The starting design is a 77-residue minibinder modelled against a zinc-dependent protease from Clostridia, possibly a single domain of the enzyme.

Target sequence: MLFNSKVEVLMQEDTVVVYISQGLSEESRKQAIKEALIKLYRQRFAEIVKERIEKYSLQLKVAPCKVVIKDQKTRWGSCSKKGNINLNWRLVMAPIDIIDYVVVHELCHLKFMNHSKDFWNLVKSILPNYTEGREWLKVNGNRLGI

Starting binder sequence: SDEEIRKLVKKIIELLANKKAINLIVVIDEKIKILFQSKSISKDGPKFKILELNVKNKTYEEVLKEVRESIEEFLKQ

The two are predicted to dock like this:
């Protein structure tokens, strides 16, 4: 019997495999599965974000310094004064229009750091229905995540 | 045996390769659970499907057939 053979995680291409031995408690098993799911979701979200950031950066004629996938429980995104954009991986579970709202919102901070009239006019110029995305997150955001 | 199950899982991974899904495979003894998640972007968010298998009394070919059918059903959504 191998004392350390309770959980083995393998990654191959678009598949994560978790082997769980008989000796693992139900709580530890649930945690191991949860961690594997988060890893899979973060990988998928990174792919989506790359595509959406490229698309909207071209439209807005901006370039973020870098884009980071984060595990933040209190916000969906942020933009630093240096132009670093952070996006919450839990957004992977939202409709694409909602992901686009957050992406555009943070990219617009590269031009307007405050939520001024000019900031919202820029957001609206890209996403005329942006208020639907904002409302969707207010109502449904607490359901995003594992 | 453990080695036979790992060989089966390897074949499952090969079968799922190049599909338009992201997969999680959980193996506990002779039970295999597969979560398929769509790679396609949609207005409703990501789609997913769960397949649960107990392979104790199944041939290799029977398991691979179930997986193939399940992923095909999922991708038709």
């Amino acid at each position: 019997m191998l004392f350390n053979s309770k959980v083995e995680v393998l990654m191959q291409e678009d598949t994560v495999v978790v082997y769980i031995s008989q000796g693992l408690s139900e709580e530890s098993r649930k945690q191991a599965i949860k961690e594997a799911l988060i890893k899979l979701y973060r990988q998928r979200f990174a792919e989506i974000v790359k595509e959406r950031i490229e698309k909207y950066s071209l439209q807005l004629k901006v370039a973020p310094c870098k884009v980071v996938i984060k595990d933040q429980k209190t916000r969906w995104g942020s933009c630093s004064k240096k132009g670093n954009i952070n996006l919450n991986w839990r957004l992977v579970m939202a409709p694409i229009d909602i992901i686009d709202y957050v992406v555009v919102h943070e990219l617009c901070h590269l031009k307007f750091m405050n939520h001024s009239k000019d900031f919202w006019n820029l957001v609206k110029s890209i996403l005329p229905n942006y208020t639907e995305g904002r409302e969707w997150l207010k109502v449904n955001g607490n359901r995003l995540g594992i | 045996s453990d080695e036979e199950i790992r060989k089966l899982v390897k074949k499952i991974i090969e079968l799922l390769a190049n599909k338009k899904a992201i997969n999680l495979i959980v193996v506990i003894d002779e039970k295999i659970k597969i979560l398929f998640q769509s790679k396609s972007i949609s207005k409703d968010g990501p789609k997913f499907k769960i397949l649960e298998l107990n392979v104790k009394n199944k041939t290799y070919e029977e398991v691979l057939k179930e997986v193939r059918e399940s992923i095909e059903e999922f991708l038709k959504q």

The binder's first strand pairs with the target strand running from Val16 to Ile20, and its first helix lies over target Val17 and Tyr19. A binder loop reaches a second target patch around Val92, Met93 and Ile96. All structures and binding effects here are computed estimates that await experimental confirmation. Mutations are always in the binder, and target residues are identified as such.

The first candidate is Leu24Ile/Val27Asp/Lys43Ala. Leu24 rests against target Val16 and Leu37, Val27 pairs with the target strand beside Tyr19, and Lys43 grazes target residues 95–97. In the prediction, the set seems to hurt binding badly. Both strand positions keep their contacts, but the loop loses target Ile96 and Val92. Aspartate, a poor strand former, may also be costly against an aromatic ring.

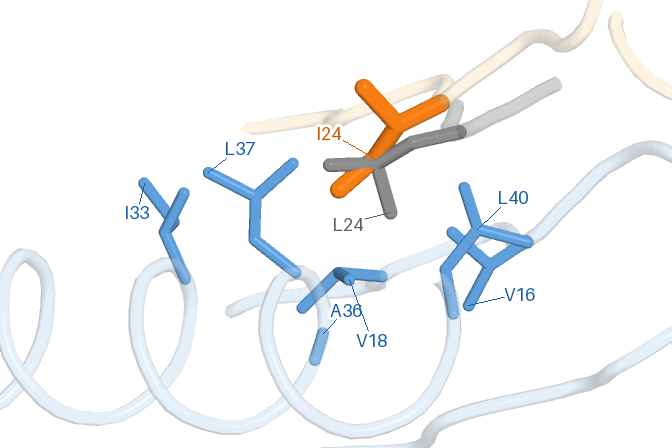
Leu24Ile near target Val16 and Leu37, with the old side chain gray, the new one orange and target residues blue. Only one of the repeated predictions is pictured each time, with dashes for its possible hydrogen bonds; the discussion ignores those that don't recur across predictions.

In Ile22Arg/Ile25Trp/Gly45Tyr, the original Ile22 touches target Asp14, Leu40 and Arg44, Ile25 covers target Thr15 and Val17, and Gly45 skims target Ala94 and Pro95. The computed effect is strongly unfavorable. No reliable placement emerges, so crowding by the larger side chains is only a conjecture.

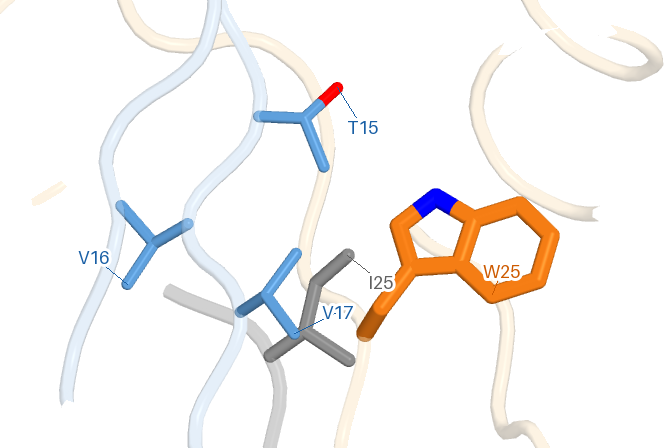
Ile25Trp beside target Thr15, Val16 and Val17.

Leu24Tyr/Ser42Glu/Lys43Arg replaces the leucine against target Val16 and Leu37, a serine whose backbone bonds to target Ile96, and the lightly engaged lysine. Introducing it decreases predicted affinity. Tyr24 loses target Leu37, and neither new loop residue holds a contact. Tyrosine may fit this aliphatic pocket poorly.

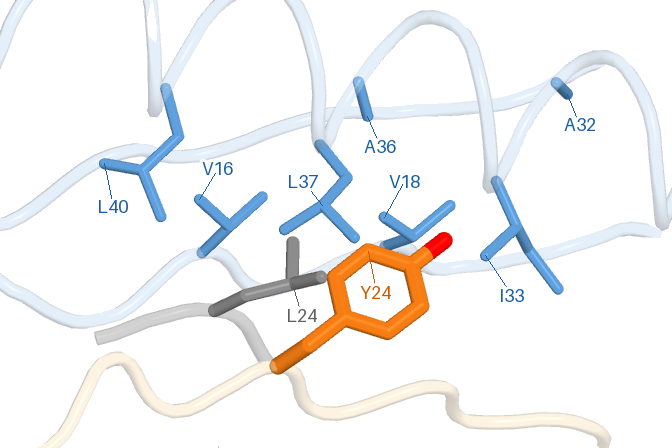
Leu24Tyr among target Val16, Ile33, Ala36 and Leu37.

Next, Ile22His/Ile25Met/Ile28Phe exchanges three strand isoleucines, lying by target Leu40, Val17 and Ile20, respectively. Its modelled influence on binding is roughly neutral. His22 hydrogen-bonds to target Glu47, Met25 preserves the pairing, and Phe28 extends to target Gln22 and Arg29. Lost loop contacts with target Ile96 and Val92 may offset these gains.

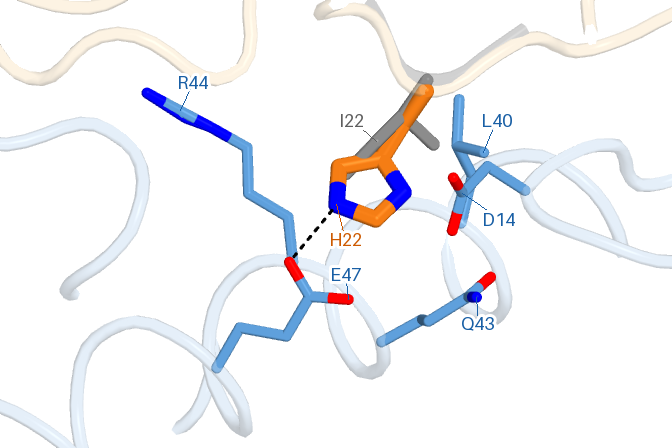
Ile22His near target Leu40, Gln43, Arg44 and Glu47.

Ala17Tyr/Asn23Tyr/Val27Phe alters an alanine at the fringe of target Glu13, an asparagine hydrogen-bonded to target Thr15, and the valine beside target Tyr19. The predicted verdict is an impaired binder. Strand pairing survives, but the rings find no new partners, and the bonds to target Thr15 and Ile96 disappear. Added bulk apparently brings nothing here.

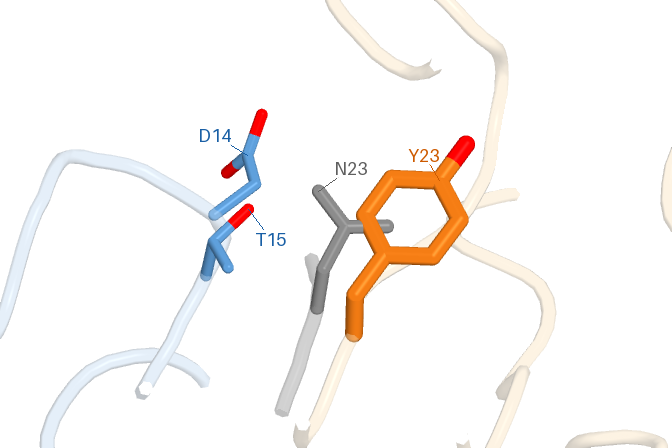
Asn23Tyr beside target Asp14 and Thr15.

Ile22Ala/Asn23Gly/Ile28Val shortens side chains that meet target Asp14, Leu40 and Arg44 (Ile22), Thr15 (Asn23) and Ile20 (Ile28). It is predicted to far outperform the starting design and becomes the current lead. Gly23 retains backbone bonds to target Asp14 and Val16, and Val28 still touches Ile20. On the binder helix, Ile13 gains target Glu13 and Thr15, and Ala17 gains Glu13. Removing bulk may let the helix settle closer, although no single mutation can be credited.

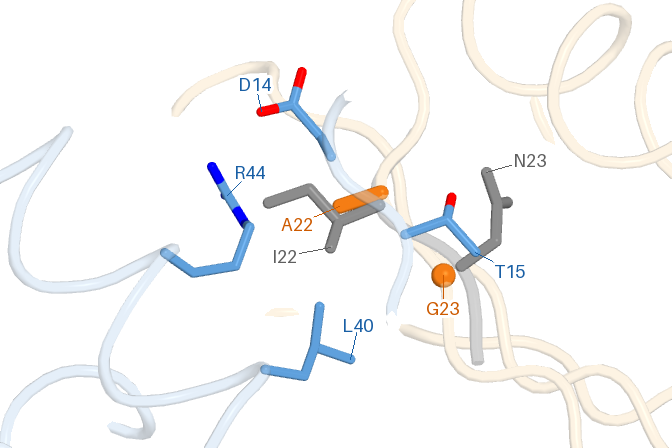
Asn23Gly and Ile22Ala near target Asp14, Thr15, Leu40 and Arg44.

With Ala22Tyr/Asp29Asn/Lys39Phe, the affected residues are Ala22 by target Asp14 and Arg44, Asp29 against target Gln22, and Lys39, salt-bridged to target Asp14. The model suggests that this hurts binding. Phe39 reaches target Leu40, Tyr41, Arg44 and Val92, but the salt bridge and the backbone bonds from Gly23 to target Asp14 and Ser42 to target Ile96 are lost. The new nonpolar contact seemingly cannot replace them.

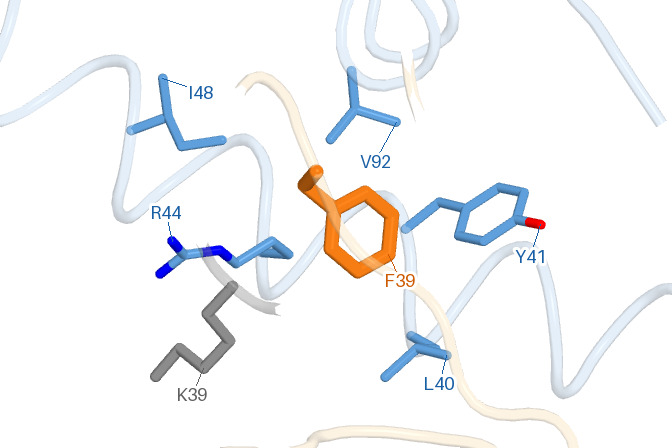
Lys39Phe near target Leu40, Tyr41, Arg44 and Val92, with the old binder laid onto the new pose.

Val9Leu/Val27Met/Lys39Asn changes the valines over target Val17 and Tyr19, together with the lysine paired with target Asp14. The expected effect is highly unfavorable. The complex cannot be modelled with confidence; longer side chains over the strand or the missing charge could be responsible.

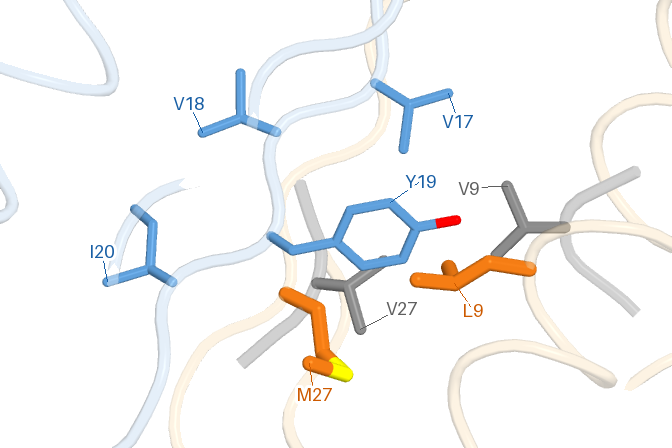
Val27Met and Val9Leu over target residues Val17 to Ile20.

In Arg6Met/Gly23Leu/Ser38His, Arg6 starts out salt-bridged to target Glu8, Gly23 bonded to the target backbone, and Ser38 just within reach of target Arg44. Predicted affinity falls sharply. The binder's position becomes uncertain, so contacts offer no explanation, though methionine cannot form the salt bridge.

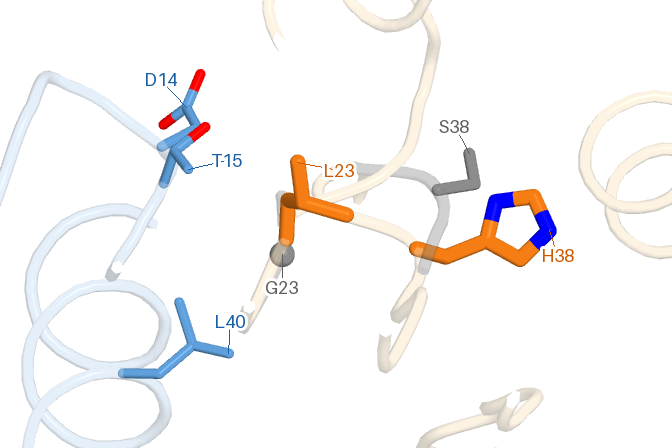
Gly23Leu and Ser38His near target Asp14, Thr15 and Leu40.

Arg6Ile/Asp29Ser/Ser42Asn changes the partners of target Glu8, Gln22 and Ile96, respectively. As modelled, it strongly disfavors binding. Again no dependable arrangement is found, and the shared loss of Arg6's charge is a plausible contributor.

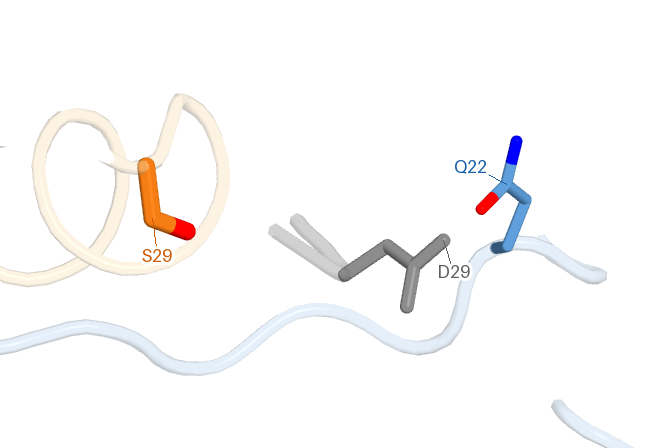
Asp29Ser near target Gln22, with the variant laid onto the earlier design's pose.

Gln37Met/Ser40Lys/Phe48Met replaces a glutamine hydrogen-bonded to target Arg44 and two residues without lasting target contacts. The computed verdict is an improved binder, which becomes the current lead. Met37 lies against target Leu40, Tyr41 and Arg44, Met48 joins it at Tyr41, and binder Leu16 gains target Thr15. Lys40 makes no stable contact. Flexible, nonpolar methionines probably suit this face of the target helix, though their individual shares are unresolved.

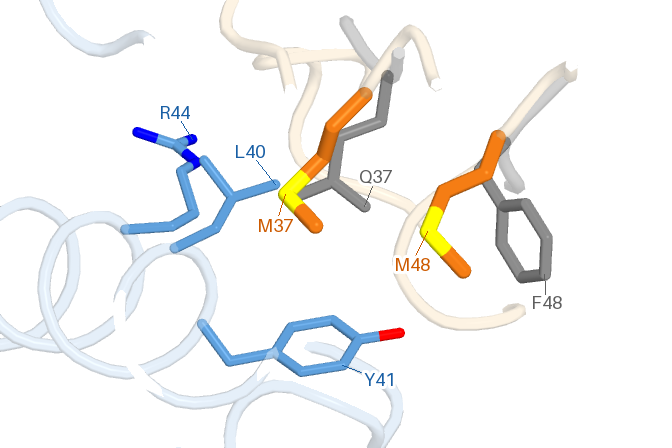
Gln37Met and Phe48Met against target Leu40, Tyr41 and Arg44.

Ile13Val/Asn18Asp/Ile41Pro involves Ile13 over target Gln12, Glu13 and Val17, the unengaged Asn18, and Ile41 against target Ile96. It approximately matches the current lead in predicted binding and is not retained. Val13 touches only target Gln12, Asp18 stays unengaged, and Pro41 maintains the Ile96 contact, suggesting some latitude at these sites.

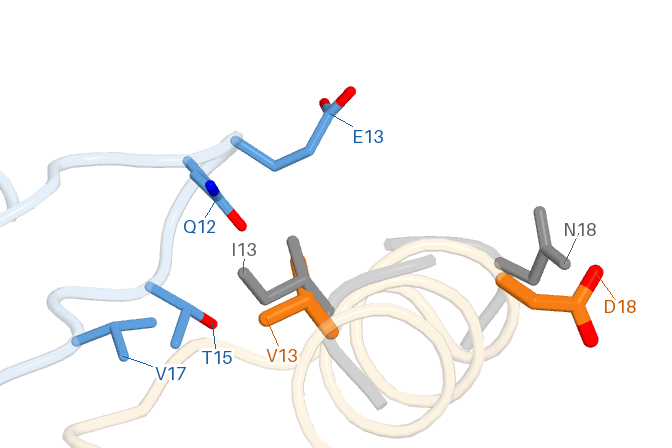
Ile13Val and Asn18Asp near target Gln12, Glu13, Thr15 and Val17.

Leu24Ala/Lys43Gln/Pro46Asn acts on Leu24 against target Val16, Ala36 and Leu37, Lys43, now salt-bridged to target Asp97, and Pro46 on target Val92 and Met93. Computationally, it seems very harmful to binding. Ala24 touches only target Leu40, the salt bridge vanishes, and Asn46 bonds to the target Val92 backbone but loses Met93. An underfilled pocket and a less well anchored loop are likely causes.

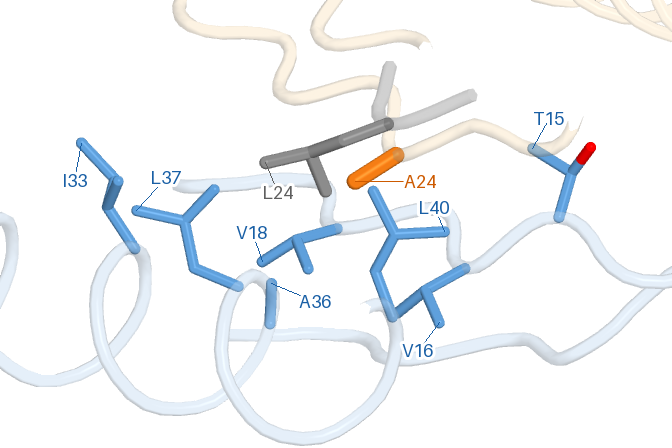
Leu24Ala among target Val16, Ala36, Leu37 and Leu40.

In Ile13Met/Leu16Tyr/Lys43Leu, the original residues contact target Gln12, Glu13 and Val17 (Ile13), Thr15 (Leu16) and Asp97 (Lys43). The prediction is unfavorable. Met13 trades target Glu13 for Thr15, and Tyr16 keeps Thr15. Leu43 cannot pair with target Asp97, and binder Lys39 shifts toward target Glu47, so disturbed charge pairing may explain the decline.

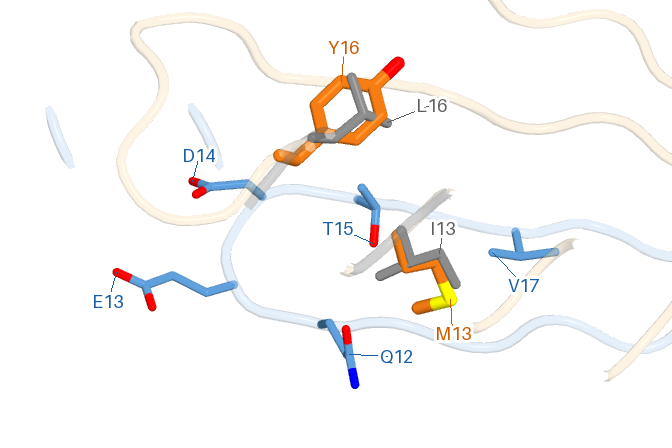
Ile13Met and Leu16Tyr over target residues Gln12 to Thr15 and Val17.

Arg6Met/Met37Glu/Pro46Phe alters the bridge to target Glu8, the methionine on target Leu40, Tyr41 and Arg44, and the proline on target Val92 and Met93. It greatly decreases expected affinity. Met6 keeps only target Tyr19, Glu37 forms a salt bridge with Arg44 but leaves Leu40 and Tyr41, and Phe46 moves to Tyr41. The new ion pair apparently cannot repay the losses.

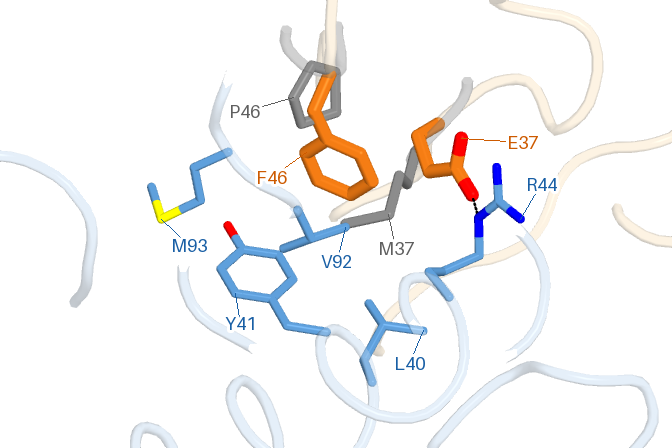
Pro46Phe and Met37Glu near target Leu40, Tyr41, Arg44, Val92 and Met93.

Ala21Asn/Lys43Phe/Gly45Trp changes an unengaged alanine, the partner of target Asp97, and a glycine skimming target residues 93–95. The set is predicted to disfavor binding markedly. Phe43 meets target Ile96 and Trp45 meets target Met93, but the salt bridge is gone and binder Ile41 leaves Ile96. The rings may distort the loop.

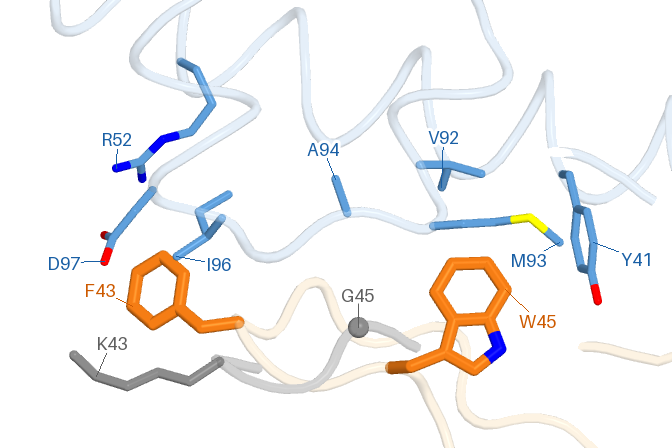
Gly45Trp and Lys43Phe near target Val92, Met93, Ile96 and Asp97.

For Val27Ile/Ser42Arg/Asp44Glu, Val27 begins beside target Tyr19, Ser42 bonded to target Ile96, and Asp44 at the edge of target Pro95. The modelled verdict is an essentially equivalent binder, and the current lead stays. Ile27 reproduces valine's contacts, probably because both are β-branched and nonpolar. Glu44 is unengaged and Arg42 loses the backbone bond, which thus appears dispensable.

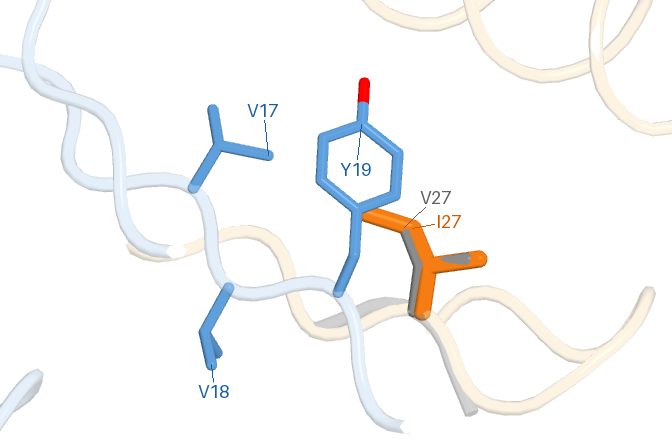
Val27Ile beside target Val17, Val18 and Tyr19.

Gly23Asn/Lys33Ile/Met37Ile restores asparagine at the strand-pairing glycine, replaces an unengaged lysine, and changes the methionine spanning target Leu40, Tyr41 and Arg44. It underperforms the current lead in the prediction. Asn23 regains its bond to target Thr15, but the binder helix loses contacts with target Glu13 and Thr15, consistent with glycine leaving it room. Ile33 remains unengaged, and Ile37 reaches only target Tyr41.

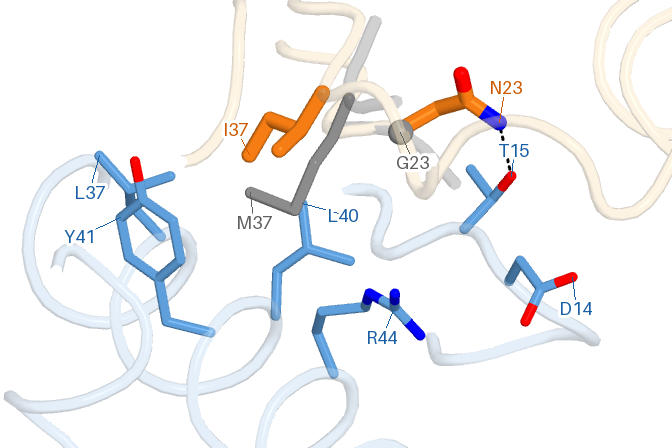
Gly23Asn and Met37Ile near target Asp14, Thr15, Leu40, Tyr41 and Arg44.

Arg6Lys/Ile13Leu/Ala22Tyr modifies the partner of target Glu8, the isoleucine over target Gln12, Glu13 and Val17, and an alanine now only brushing target Asp14, Thr15 and Leu40. It seems to matter little for computed binding and is not adopted. Lys6 preserves the salt bridge, suggesting that charge is what counts there. Leu13 keeps target Gln12 and Val17, while Tyr22 hydrogen-bonds to target Glu47, perhaps balancing contacts lost by binder Leu16 and Ala17.

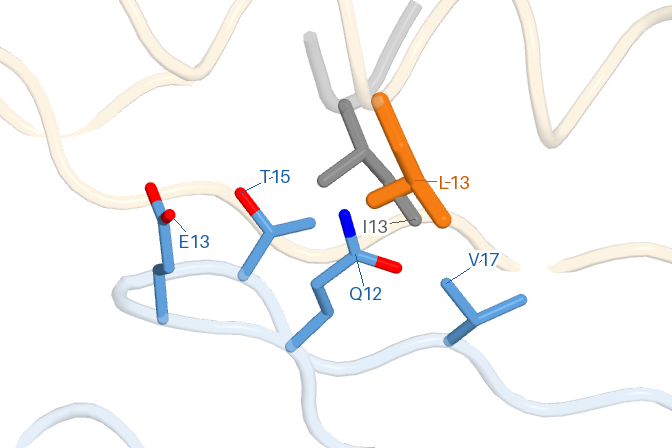
Ile13Leu near target Gln12, Glu13, Thr15 and Val17.

The best design overall carries Ile22Ala/Asn23Gly/Ile28Val and Gln37Met/Ser40Lys/Phe48Met. It has a confidently modelled interface and is predicted to bind far better than the starting design.

Final binder sequence: SDEEIRKLVKKIIELLANKKAAGLIVVVDEKIKILFMSKKISKDGPKMKILELNVKNKTYEEVLKEVRESIEEFLKQ

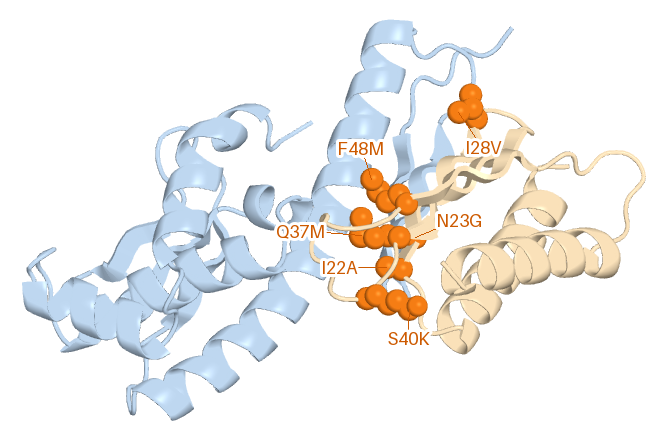
The final complex, with the target pale blue, the binder pale orange and side chains that differ from the start as orange spheres.

Because mutations are tested in groups, preferences at single positions remain inferences. The predictions favor a binder strand paired with target residues 14–20, with glycine at binder position 23, leucine at 24 for the pocket by target Val16 and Leu37, and valine or isoleucine at 27 beside target Tyr19. Binder positions 9, 13, 25 and 28 add aliphatic cover along that strand, while position 22 tolerates varied sizes. Methionines at binder positions 37 and 48 suit the surface around target Tyr41, and proline at 46 suits target Val92 and Met93.

Around this core, the models favor arginine or lysine at binder position 6 for target Glu8, and lysines at 39 and 43 for target Asp14 and Asp97. They argue against removing these charges, resizing Leu24, putting a side chain back at 23, placing acids at 27 or 37, or adding aromatic rings to the binder loop, even where such changes create new contacts.